A binder to this site on DnaJ homolog subfamily B member 9 faces a mixed chemical problem: a largely helical surface where aromatic and aliphatic side chains lie among acids and bases. It has to cover the nonpolar groups without stranding the charged ones away from water. All structures and outcomes here are predictions from a model, and none has been checked by experiment.

Target sequence: MGKDYYNVLGIQKGATEDEIKKAYRKQALRYHPDKNKSPKAEDKFKEIAEAYDVLSDPKKKDVYDRFGEEGTCSVDQTQHVVIKSDE

Starting antibody Fv: VH: QVQLQQSGPGLVKPSQTLSLTCGISGDSVSSDKSAWNWLRQSPSRGLEWLGRTYYEDEWYNDYAVSMKSRITINPDTSRNQFSLQLNSVTPEDTAVYYCARAKYYFLSIIGLGFDVWGRGTLVTVSS VL: QSVLTQPPSASGTPGQRVTISCSGSSSNVESSFVNWYQQVPGKPPKLLIYYDRRRPSGVSDRFSGSKSGTSASLAISGLQSEDEADYYCEAYDYSTRELVFGGGTKLTVL

Predicted structure:
């Protein structure tokens, strides 16, 4: 099972570019290290940043939407899963 | 297609101000998706991040702690460039100076890495 | 000296796999993403790996990144003579609120 970047941002697949941007901004404010001193906040901020990096770039989003869960599950790697950026 | 073009003098006298400029093509200095950085590299100190400027409804700067008292980074939207001023230089400020872009997201403190670099400017601080 | 620790040198022969380590702390390598740069002498650094493991467009899949705890690693498979360069790791440090670099590793291809 790969990461669900839409779930990380708290939105559904099919969200518009504006909805993705607003969701990211909401999560970034919630987990910003200046306002949230929990060690888990740093990990959450990493997850949010990674999700937005993929979903905010049309090319990366298209690859993720088509191959994300299936591509993640089909990769025979023990330590990491890579989303291909050139597709 | 983003390219960075550096300019500025290569020799600065001690106690003077080092001034460099980085021109931008293929992006806007006021883009809300980019942060504009200065770095330097010397044999004794290696690669050092000096600071950045970026636009998020208004202009912001972040500076390295060691540089805060001497550094200014300013955007120039009319010329699509950004500058570095480093006051009160000493020979220890001798280095190759780079401008670089990193992608920026709202409130991001985690960088995506410096994906575009200027060619570098050797600045020698000497009498 | 440098906040992140790298071996000062590494070497290999063409076709080999080489790894370069980057050791940090819970406030940097563990809690943020690690980026890697390649620098050929006389040129600026070039982004090689970002977000621990992702490759920018145009970077060969011979380069890969990984991370475990406070240590990150760059692997180069199928070593080639043009891989001879300096390699730097970089991360954000939450305690100092700065971007920090390793001291660099000079890779020699024998």
């Amino acid at each position: 099972m790969g990461k669900d970047y839409y779930n990380v941002l708290g939105i559904q697949k099919g969200a518009t570019e504006d909805e993705i941007k607003k969701a990211y901004r909401k999560q970034a404010l919630r987990y910003h290290p200046d306002k949230n001193k929990s060690p888990k906040a740093e990990d959450k901020f990493k997850e949010i940043a990674e999700a937005y990096d993929v979903l905010s770039d049309p090319k990366k989003k298209d690859v993720y939407d088509r191959f994300g869960e299936e591509g993640t599950c089909s990769v025979d790697q023990t330590q990491h899963v890579v989303i291909k950026s050139d597709e | 297609q983003v390219q960075l073009q550096q300019s500025g003098p290569g020799l600065v006298k001690p106690s003077q101000t080092l001034s460099l400029t980085c021109g931008i093509s293929g992006d806007s200095v006021s883009s809300d998706k980019s942060a504009w950085n200065w770095l330097r590299q010397s044999p004794s100190r290696g690669l050092e991040w000096l600071g950045r400027t970026y636009y998020e409804d208004e202009w912001y700067n972040d500076y390295a702690v060691s540089m805060k008292s001497r550094i200014t980074i300013n955007p120039d939207t009319s010329r699509n460039q950004f500058s570095l001023q480093l006051n009160s230089v000493t020979p220890e400020d001798t280095a190759v100076y780079y401008c670089a872009r990193a992608k920026y997201y709202f409130l991001s403190i985690i960088g995506l890495g410096f994906d575009v670099w200027g060619r570098g400017t050797l600045v020698t601080v000497s009498s | 000296q440098s906040v992140l620790t790298q071996p000062p040198s590494a070497s290999g022969t063409p076709g080999q796999r080489v790894t370069i380590s980057c050791s940090g702390s819970s406030s940097n390598v563990e809690s943020s993403f690690v980026n890697w740069y390649q620098q050929v002498p006389g040129k600026p650094p070039k982004l090689l790996i970002y977000y621990d493991r992702r490759r920018p467009s145009g970077v060969s899949d011979r380069f890969s990144g990984s991370k475990s705890g406070t240590s990150a690693s760059l692997a180069i498979s199928g070593l080639q003579s043009e891989d001879e360069a300096d390699y730097y790791c970089e991360a954000y440090d939450y305690s100092t609120r700065e971007l920090v670099f390793g001291g660099g590793t000079k890779l020699t291809v024998l």

Binder residues carry H: or L: for the heavy or light chain, and target residues have no prefix. Numbering is sequential along each chain, not by an antibody scheme. Each variant is made from, and compared with, the best design so far, called the template.

The first variant changes H:aspartate 32 to leucine, in CDR-H1, where the aspartate forms a salt bridge with Lys21. Our model suggests that this greatly hinders recognition of the target. No reliable pose emerges; leucine cannot pair with the lysine's charge, which may be the cause.

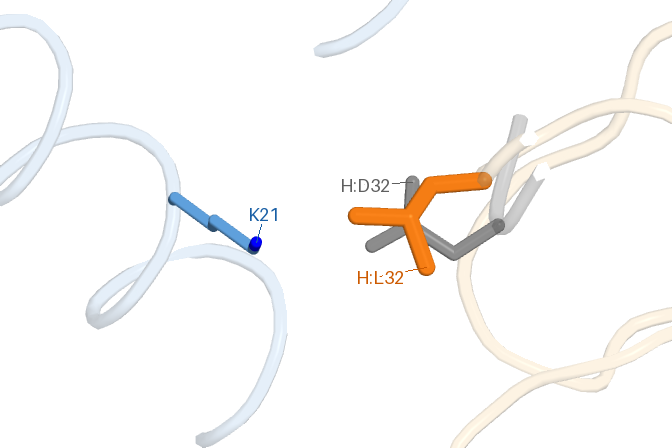
H:aspartate 32 to leucine, overlaid on the template's pose near Lys21, with the old side chain gray, the new one orange and target residues blue. Only one of the repeated predictions is pictured each time, with dashes for its possible hydrogen bonds; the text goes by what most predictions agree on, which may be fewer bonds.

In CDR-L2, L:arginine 55 to tyrosine replaces a residue with no persistent target contact. The mutation is predicted to help binding, and this variant becomes the template. The tyrosine lies against Gln79 and hydrogen-bonds to it, plausibly giving a foothold near the target's C-terminus.

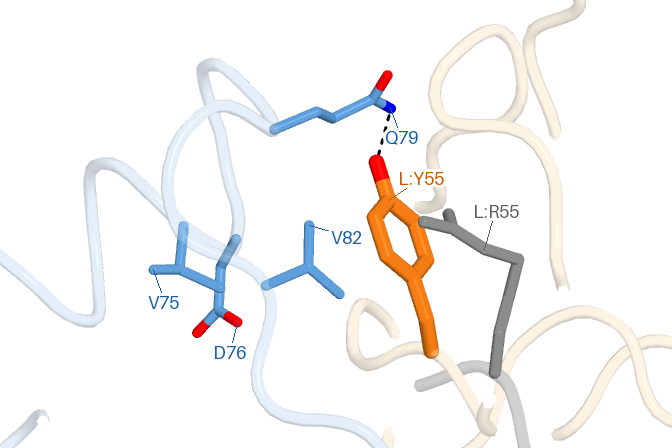
L:arginine 55 to tyrosine, with Val75, Asp76, Gln79 and Val82.

H:leucine 112 to tyrosine enlarges a CDR-H3 residue that only grazes Asp53. Predicted binding is on par with that of the template, which is kept. The ring reaches Ala49, but the pose moves, L:Tyr51 leaves Ala49 and L:Arg54 loses its salt bridge to Glu50. Gain and loss probably cancel.

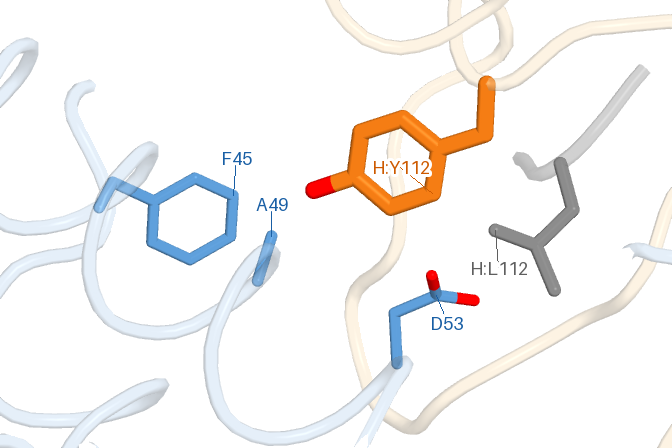
H:leucine 112 to tyrosine, with Phe45, Ala49 and Asp53.

L:serine 31 to alanine is paired with L:tyrosine 94 to histidine. The serine, in CDR-L1, brushes Glu42 and Lys46, while the tyrosine, in CDR-L3, rests on Pro33. With these mutations, the binder is expected to grip the target worse. Its placement is uncertain, and neither change can be singled out.

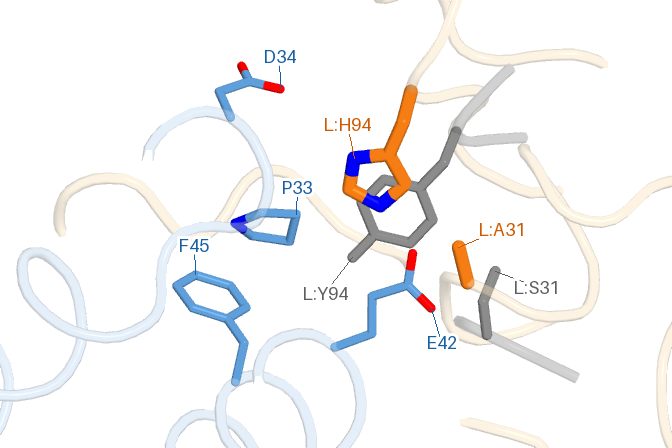
L:serine 31 to alanine and L:tyrosine 94 to histidine, with Pro33, Asp34, Glu42 and Phe45.

Another pair is H:leucine 107 to glycine and L:arginine 53 to histidine. The CDR-H3 leucine covers Ala28, Leu29 and His32, and the CDR-L2 arginine forms salt bridges with Glu50 and Glu69. The model suggests that recognition suffers badly, and it finds no dependable pose. Lost nonpolar cover, lost charge or both could be responsible.

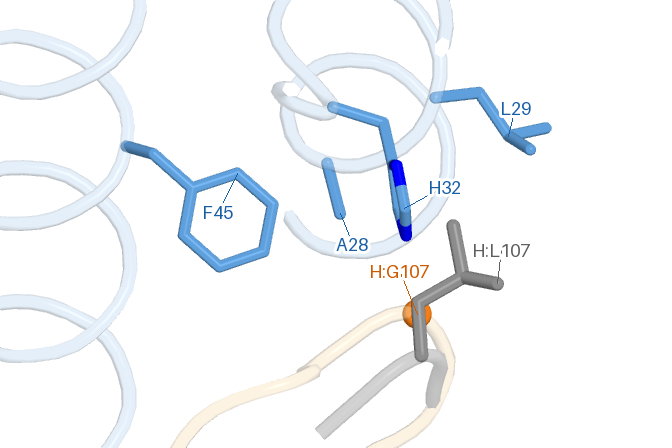
H:leucine 107 to glycine, with Ala28, Leu29, His32 and Phe45.

L:serine 31 to threonine comes with L:tyrosine 50 to arginine. The serine lightly touches Glu42 and Lys46; the framework tyrosine leans on Asp53 and hydrogen-bonds to both it and Lys60. Together the mutations are computed to hurt binding, leaving the pose unresolved. Arginine might suit Asp53 yet repel Lys60, though the threonine may also matter.

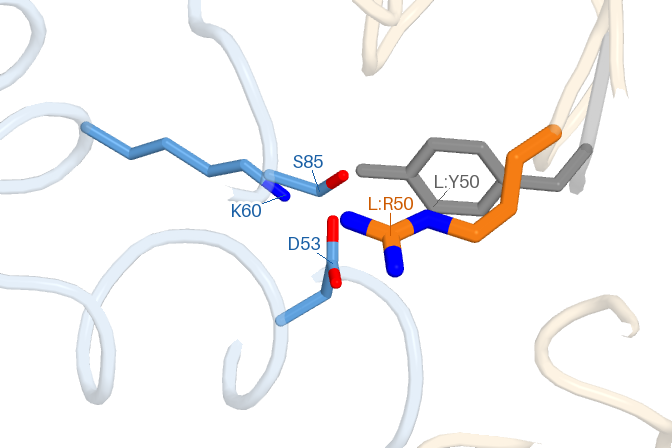
L:tyrosine 50 to arginine, overlaid on the template's pose near Asp53, Lys60 and Ser85.

L:tyrosine 55 to arginine restores the original residue in place of the one touching Gln79, while L:arginine 97 to lysine alters the CDR-L3 salt-bridge partner of Asp34. Predicted binding is worse than the template's, with no trustworthy pose. Undoing the earlier gain is a likely contributor, but the lysine may share the cost.

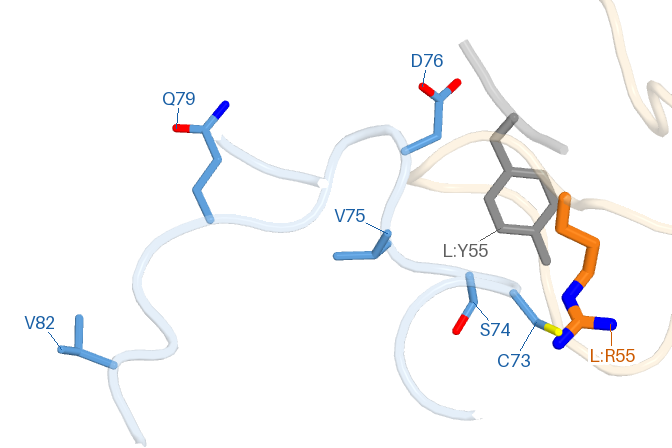
L:tyrosine 55 to arginine, with Val75, Asp76, Gln79 and Val82.

L:tyrosine 50 to asparagine, made alone, changes the residue linking Asp53 and Lys60. The binder is expected to grip far worse, and the model cannot place it with confidence. Asparagine can hydrogen-bond, but presumably lacks the reach and flat surface that let tyrosine serve both partners.

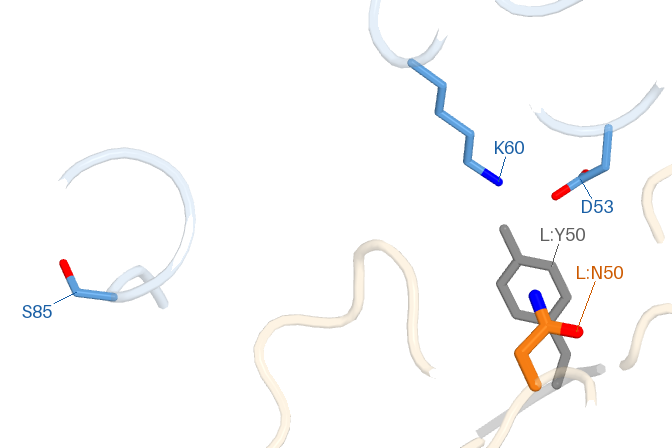
L:tyrosine 50 to asparagine, with Asp53, Lys60 and Ser85.

L:phenylalanine 33 to leucine accompanies L:tyrosine 51 to phenylalanine. The former residue, in CDR-L1, rests on Lys46, and the latter, in CDR-L2, on Ala49, Glu50 and Asp53. Our model suggests that the pair greatly enhances recognition, and both mutations enter the template. L:Leu33 touches Glu50 as well as Lys46, and L:Phe51 keeps the tyrosine's contacts. L:Arg53 and L:Arg54 give up their salt bridges to Glu50, with L:Arg54 now binding its backbone and pairing with Asp53. H:Leu107 gains a backbone hydrogen bond to His32. The two nonpolar side chains may seat better on this helix.

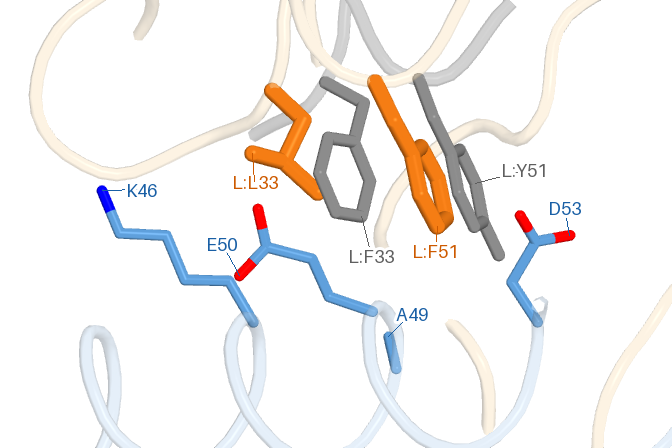
L:phenylalanine 33 to leucine and L:tyrosine 51 to phenylalanine, with Lys46, Ala49, Glu50 and Asp53.

L:arginine 97 to lysine is now tried alone, at the salt bridge with Asp34. It is predicted to hurt binding. The bridge survives, H:Glu56 pairs with Arg25 and L:Ser31 meets Glu42, but the hydrogen bond from H:Leu107 to His32 goes. Arginine's broad guanidinium group may hold the aspartate better than a single amine does.

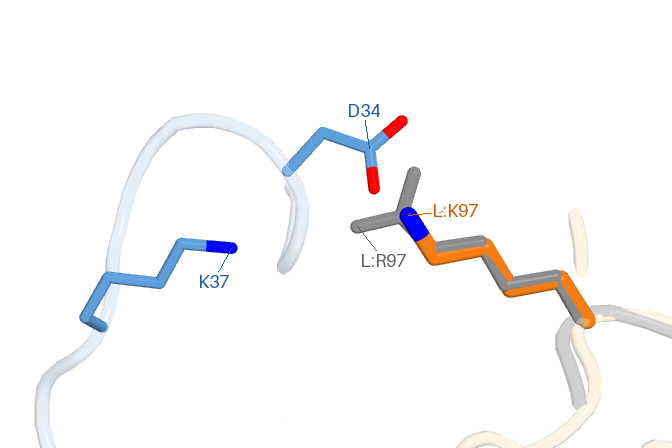
L:arginine 97 to lysine, with Asp34 and Lys37.

L:phenylalanine 51 to tyrosine returns the hydroxyl to the ring lying on Ala49, Glu50 and Asp53. Computed binding falls below the template's. The ring keeps its neighbors, while H:Leu107 again loses its bond to His32. Phenylalanine thus accounts for at least part of the paired gain, perhaps because a hydroxyl here sheds water without finding a partner.

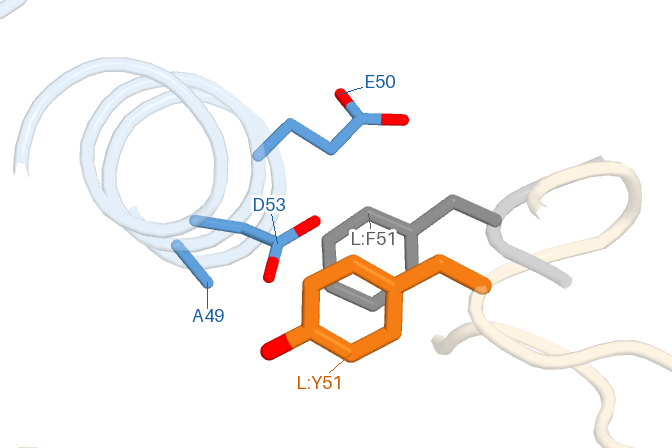
L:phenylalanine 51 to tyrosine, with Ala49, Glu50 and Asp53.

H:phenylalanine 106 to valine is combined with L:tyrosine 55 to glycine. The CDR-H3 phenylalanine spans Tyr24, Arg25 and Leu29, whereas the tyrosine has no stable contact in this template. The binder is expected to grip worse. Valine retains the backbone hydrogen bond to Tyr24 but packs only against Arg25, H:Leu107 parts from His32, and the glycine skims Ile83. Reduced cover of the helix is a likely cause, although the mutations are not separated.

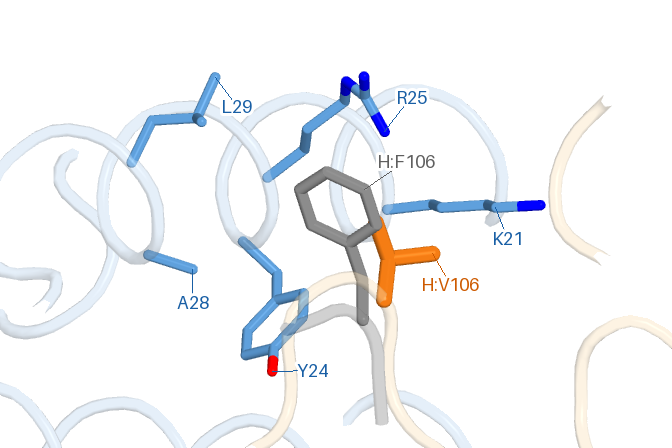
H:phenylalanine 106 to valine, with Lys21, Tyr24, Arg25, Ala28 and Leu29.

L:arginine 53 to methionine removes the charge paired with Glu69. The model suggests that this hinders recognition. Methionine finds no lasting contact, the pose shifts and the H:Leu107 bond to His32 disappears. A positive charge seems useful near these acidic residues.

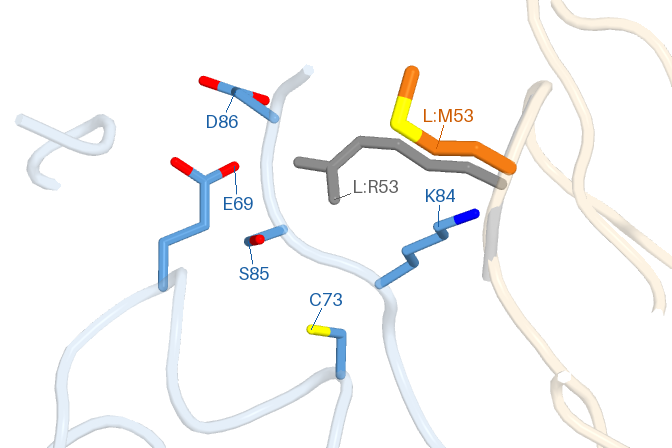
L:arginine 53 to methionine, with Glu69, Cys73, Lys84, Ser85 and Asp86.

H:isoleucine 110 to tyrosine is made with L:tyrosine 94 to asparagine. The CDR-H3 isoleucine contacts Phe45 and Lys46, and the tyrosine contacts Pro33 and Glu42. The pair is predicted to hurt binding. H:Tyr110 keeps the same partners and H:Glu56 pairs with Arg25, while L:Asn94 hydrogen-bonds to Glu42 but leaves Pro33. Uncovering the proline may be costly, though either mutation could contribute.

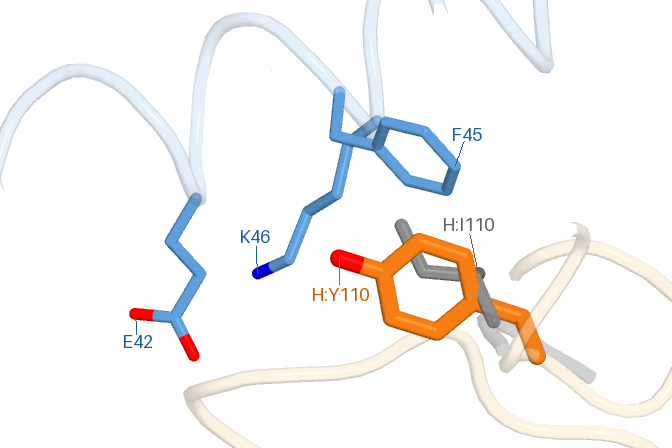
H:isoleucine 110 to tyrosine, with Glu42, Phe45 and Lys46.

L:tyrosine 94 to tryptophan enlarges the ring on Pro33 and Glu42. Modelled binding is worse than the template's. Tryptophan keeps both contacts and adds Phe45, but H:Leu107 loses its hydrogen bond to His32 and L:Arg53 its bridge to Glu69. The extra bulk may disturb the wider fit.

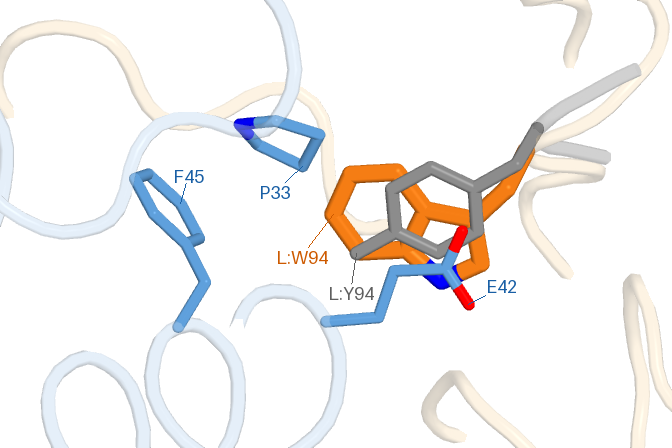
L:tyrosine 94 to tryptophan, with Pro33, Glu42 and Phe45.

H:isoleucine 109 to proline changes a CDR-H3 residue that sits against Pro33 and Phe45. The binder is expected to grip better, and the variant becomes the template. Proline keeps both contacts as the pose adjusts: H:Phe106 reaches Ala28, H:Ser108 meets Phe45 and L:Ser31 meets Glu42. Its constrained backbone may favor a well-fitting loop shape. The H:Leu107 bond to His32 is lost here too, so that bond alone does not decide outcomes.

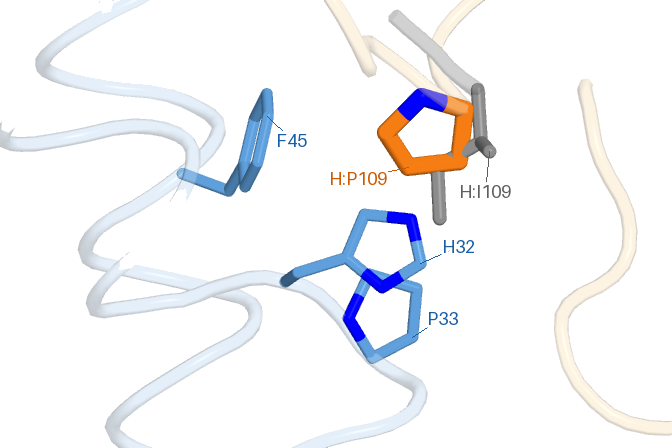
H:isoleucine 109 to proline, with His32, Pro33 and Phe45.

L:tyrosine 94 to arginine puts a charge in place of the ring contacting Pro33 and Glu42. Our model suggests that recognition is severely hindered. The arginine forms a salt bridge with Glu42, and in the shifted pose H:Lys103 pairs with Asp53, and L:Arg53 and L:Arg54 with Glu50. However, L:Arg94 and H:Pro109 lose Pro33, and H:Ser108 and H:Ile110 lose Phe45. The added ion pairs apparently cannot replace this packing.

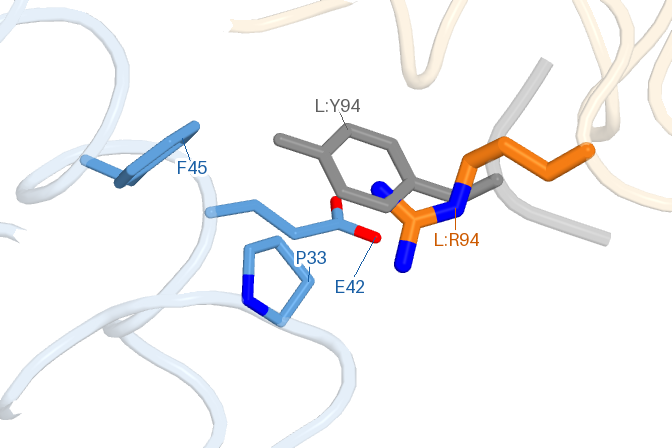
L:tyrosine 94 to arginine, with Pro33, Glu42 and Phe45.

L:tyrosine 50 to glycine is joined by L:arginine 53 to asparagine. The tyrosine still links Asp53 and Lys60, while the arginine has no regular partner in this template. The pair is computed to hurt binding greatly, and no convincing pose is found. That fits the other replacements of L:Tyr50, without ruling out a cost from the asparagine.

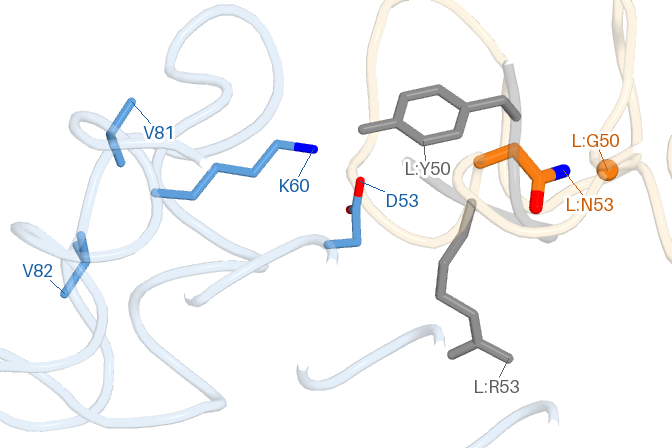
L:tyrosine 50 to glycine and L:arginine 53 to asparagine, with Asp53, Lys60, Val81 and Val82.

The best design overall carries H:Pro109, L:Leu33, L:Phe51 and L:Tyr55, the last now resting on Lys84. Its interface is modelled with confidence, and its predicted binding is far better than the starting antibody's.

Final sequence: VH: QVQLQQSGPGLVKPSQTLSLTCGISGDSVSSDKSAWNWLRQSPSRGLEWLGRTYYEDEWYNDYAVSMKSRITINPDTSRNQFSLQLNSVTPEDTAVYYCARAKYYFLSPIGLGFDVWGRGTLVTVSS VL: QSVLTQPPSASGTPGQRVTISCSGSSSNVESSLVNWYQQVPGKPPKLLIYFDRRYPSGVSDRFSGSKSGTSASLAISGLQSEDEADYYCEAYDYSTRELVFGGGTKLTVL

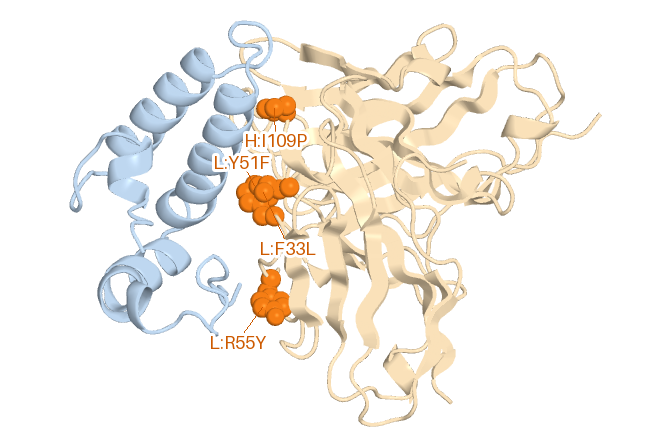
The final complex, with the target pale blue, the binder pale orange and side chains that differ from the start as orange spheres.

For this target, the predictions favor a close nonpolar fit from CDR-H3: aromatic H:Tyr105 and H:Phe106 around Tyr24, H:Leu107 over Ala28, Leu29 and His32, and H:Pro109 and H:Ile110 against Phe45. On the light chain, they favor a ring without a hydroxyl at L:51, alongside L:Leu33, on the helix from Lys46 to Asp53. Tyrosine is preferred at L:50 between Asp53 and Lys60, at L:94 over Pro33, and at L:55 toward the C-terminus. Charges worth keeping are L:Arg97 opposite Asp34, L:Arg53 and H:Asp32, although the last two have no steady salt bridge in the final model. The predictions argue against replacing L:Tyr50, adding bulk at L:94, and trading the packing on Pro33 and Phe45 for extra salt bridges.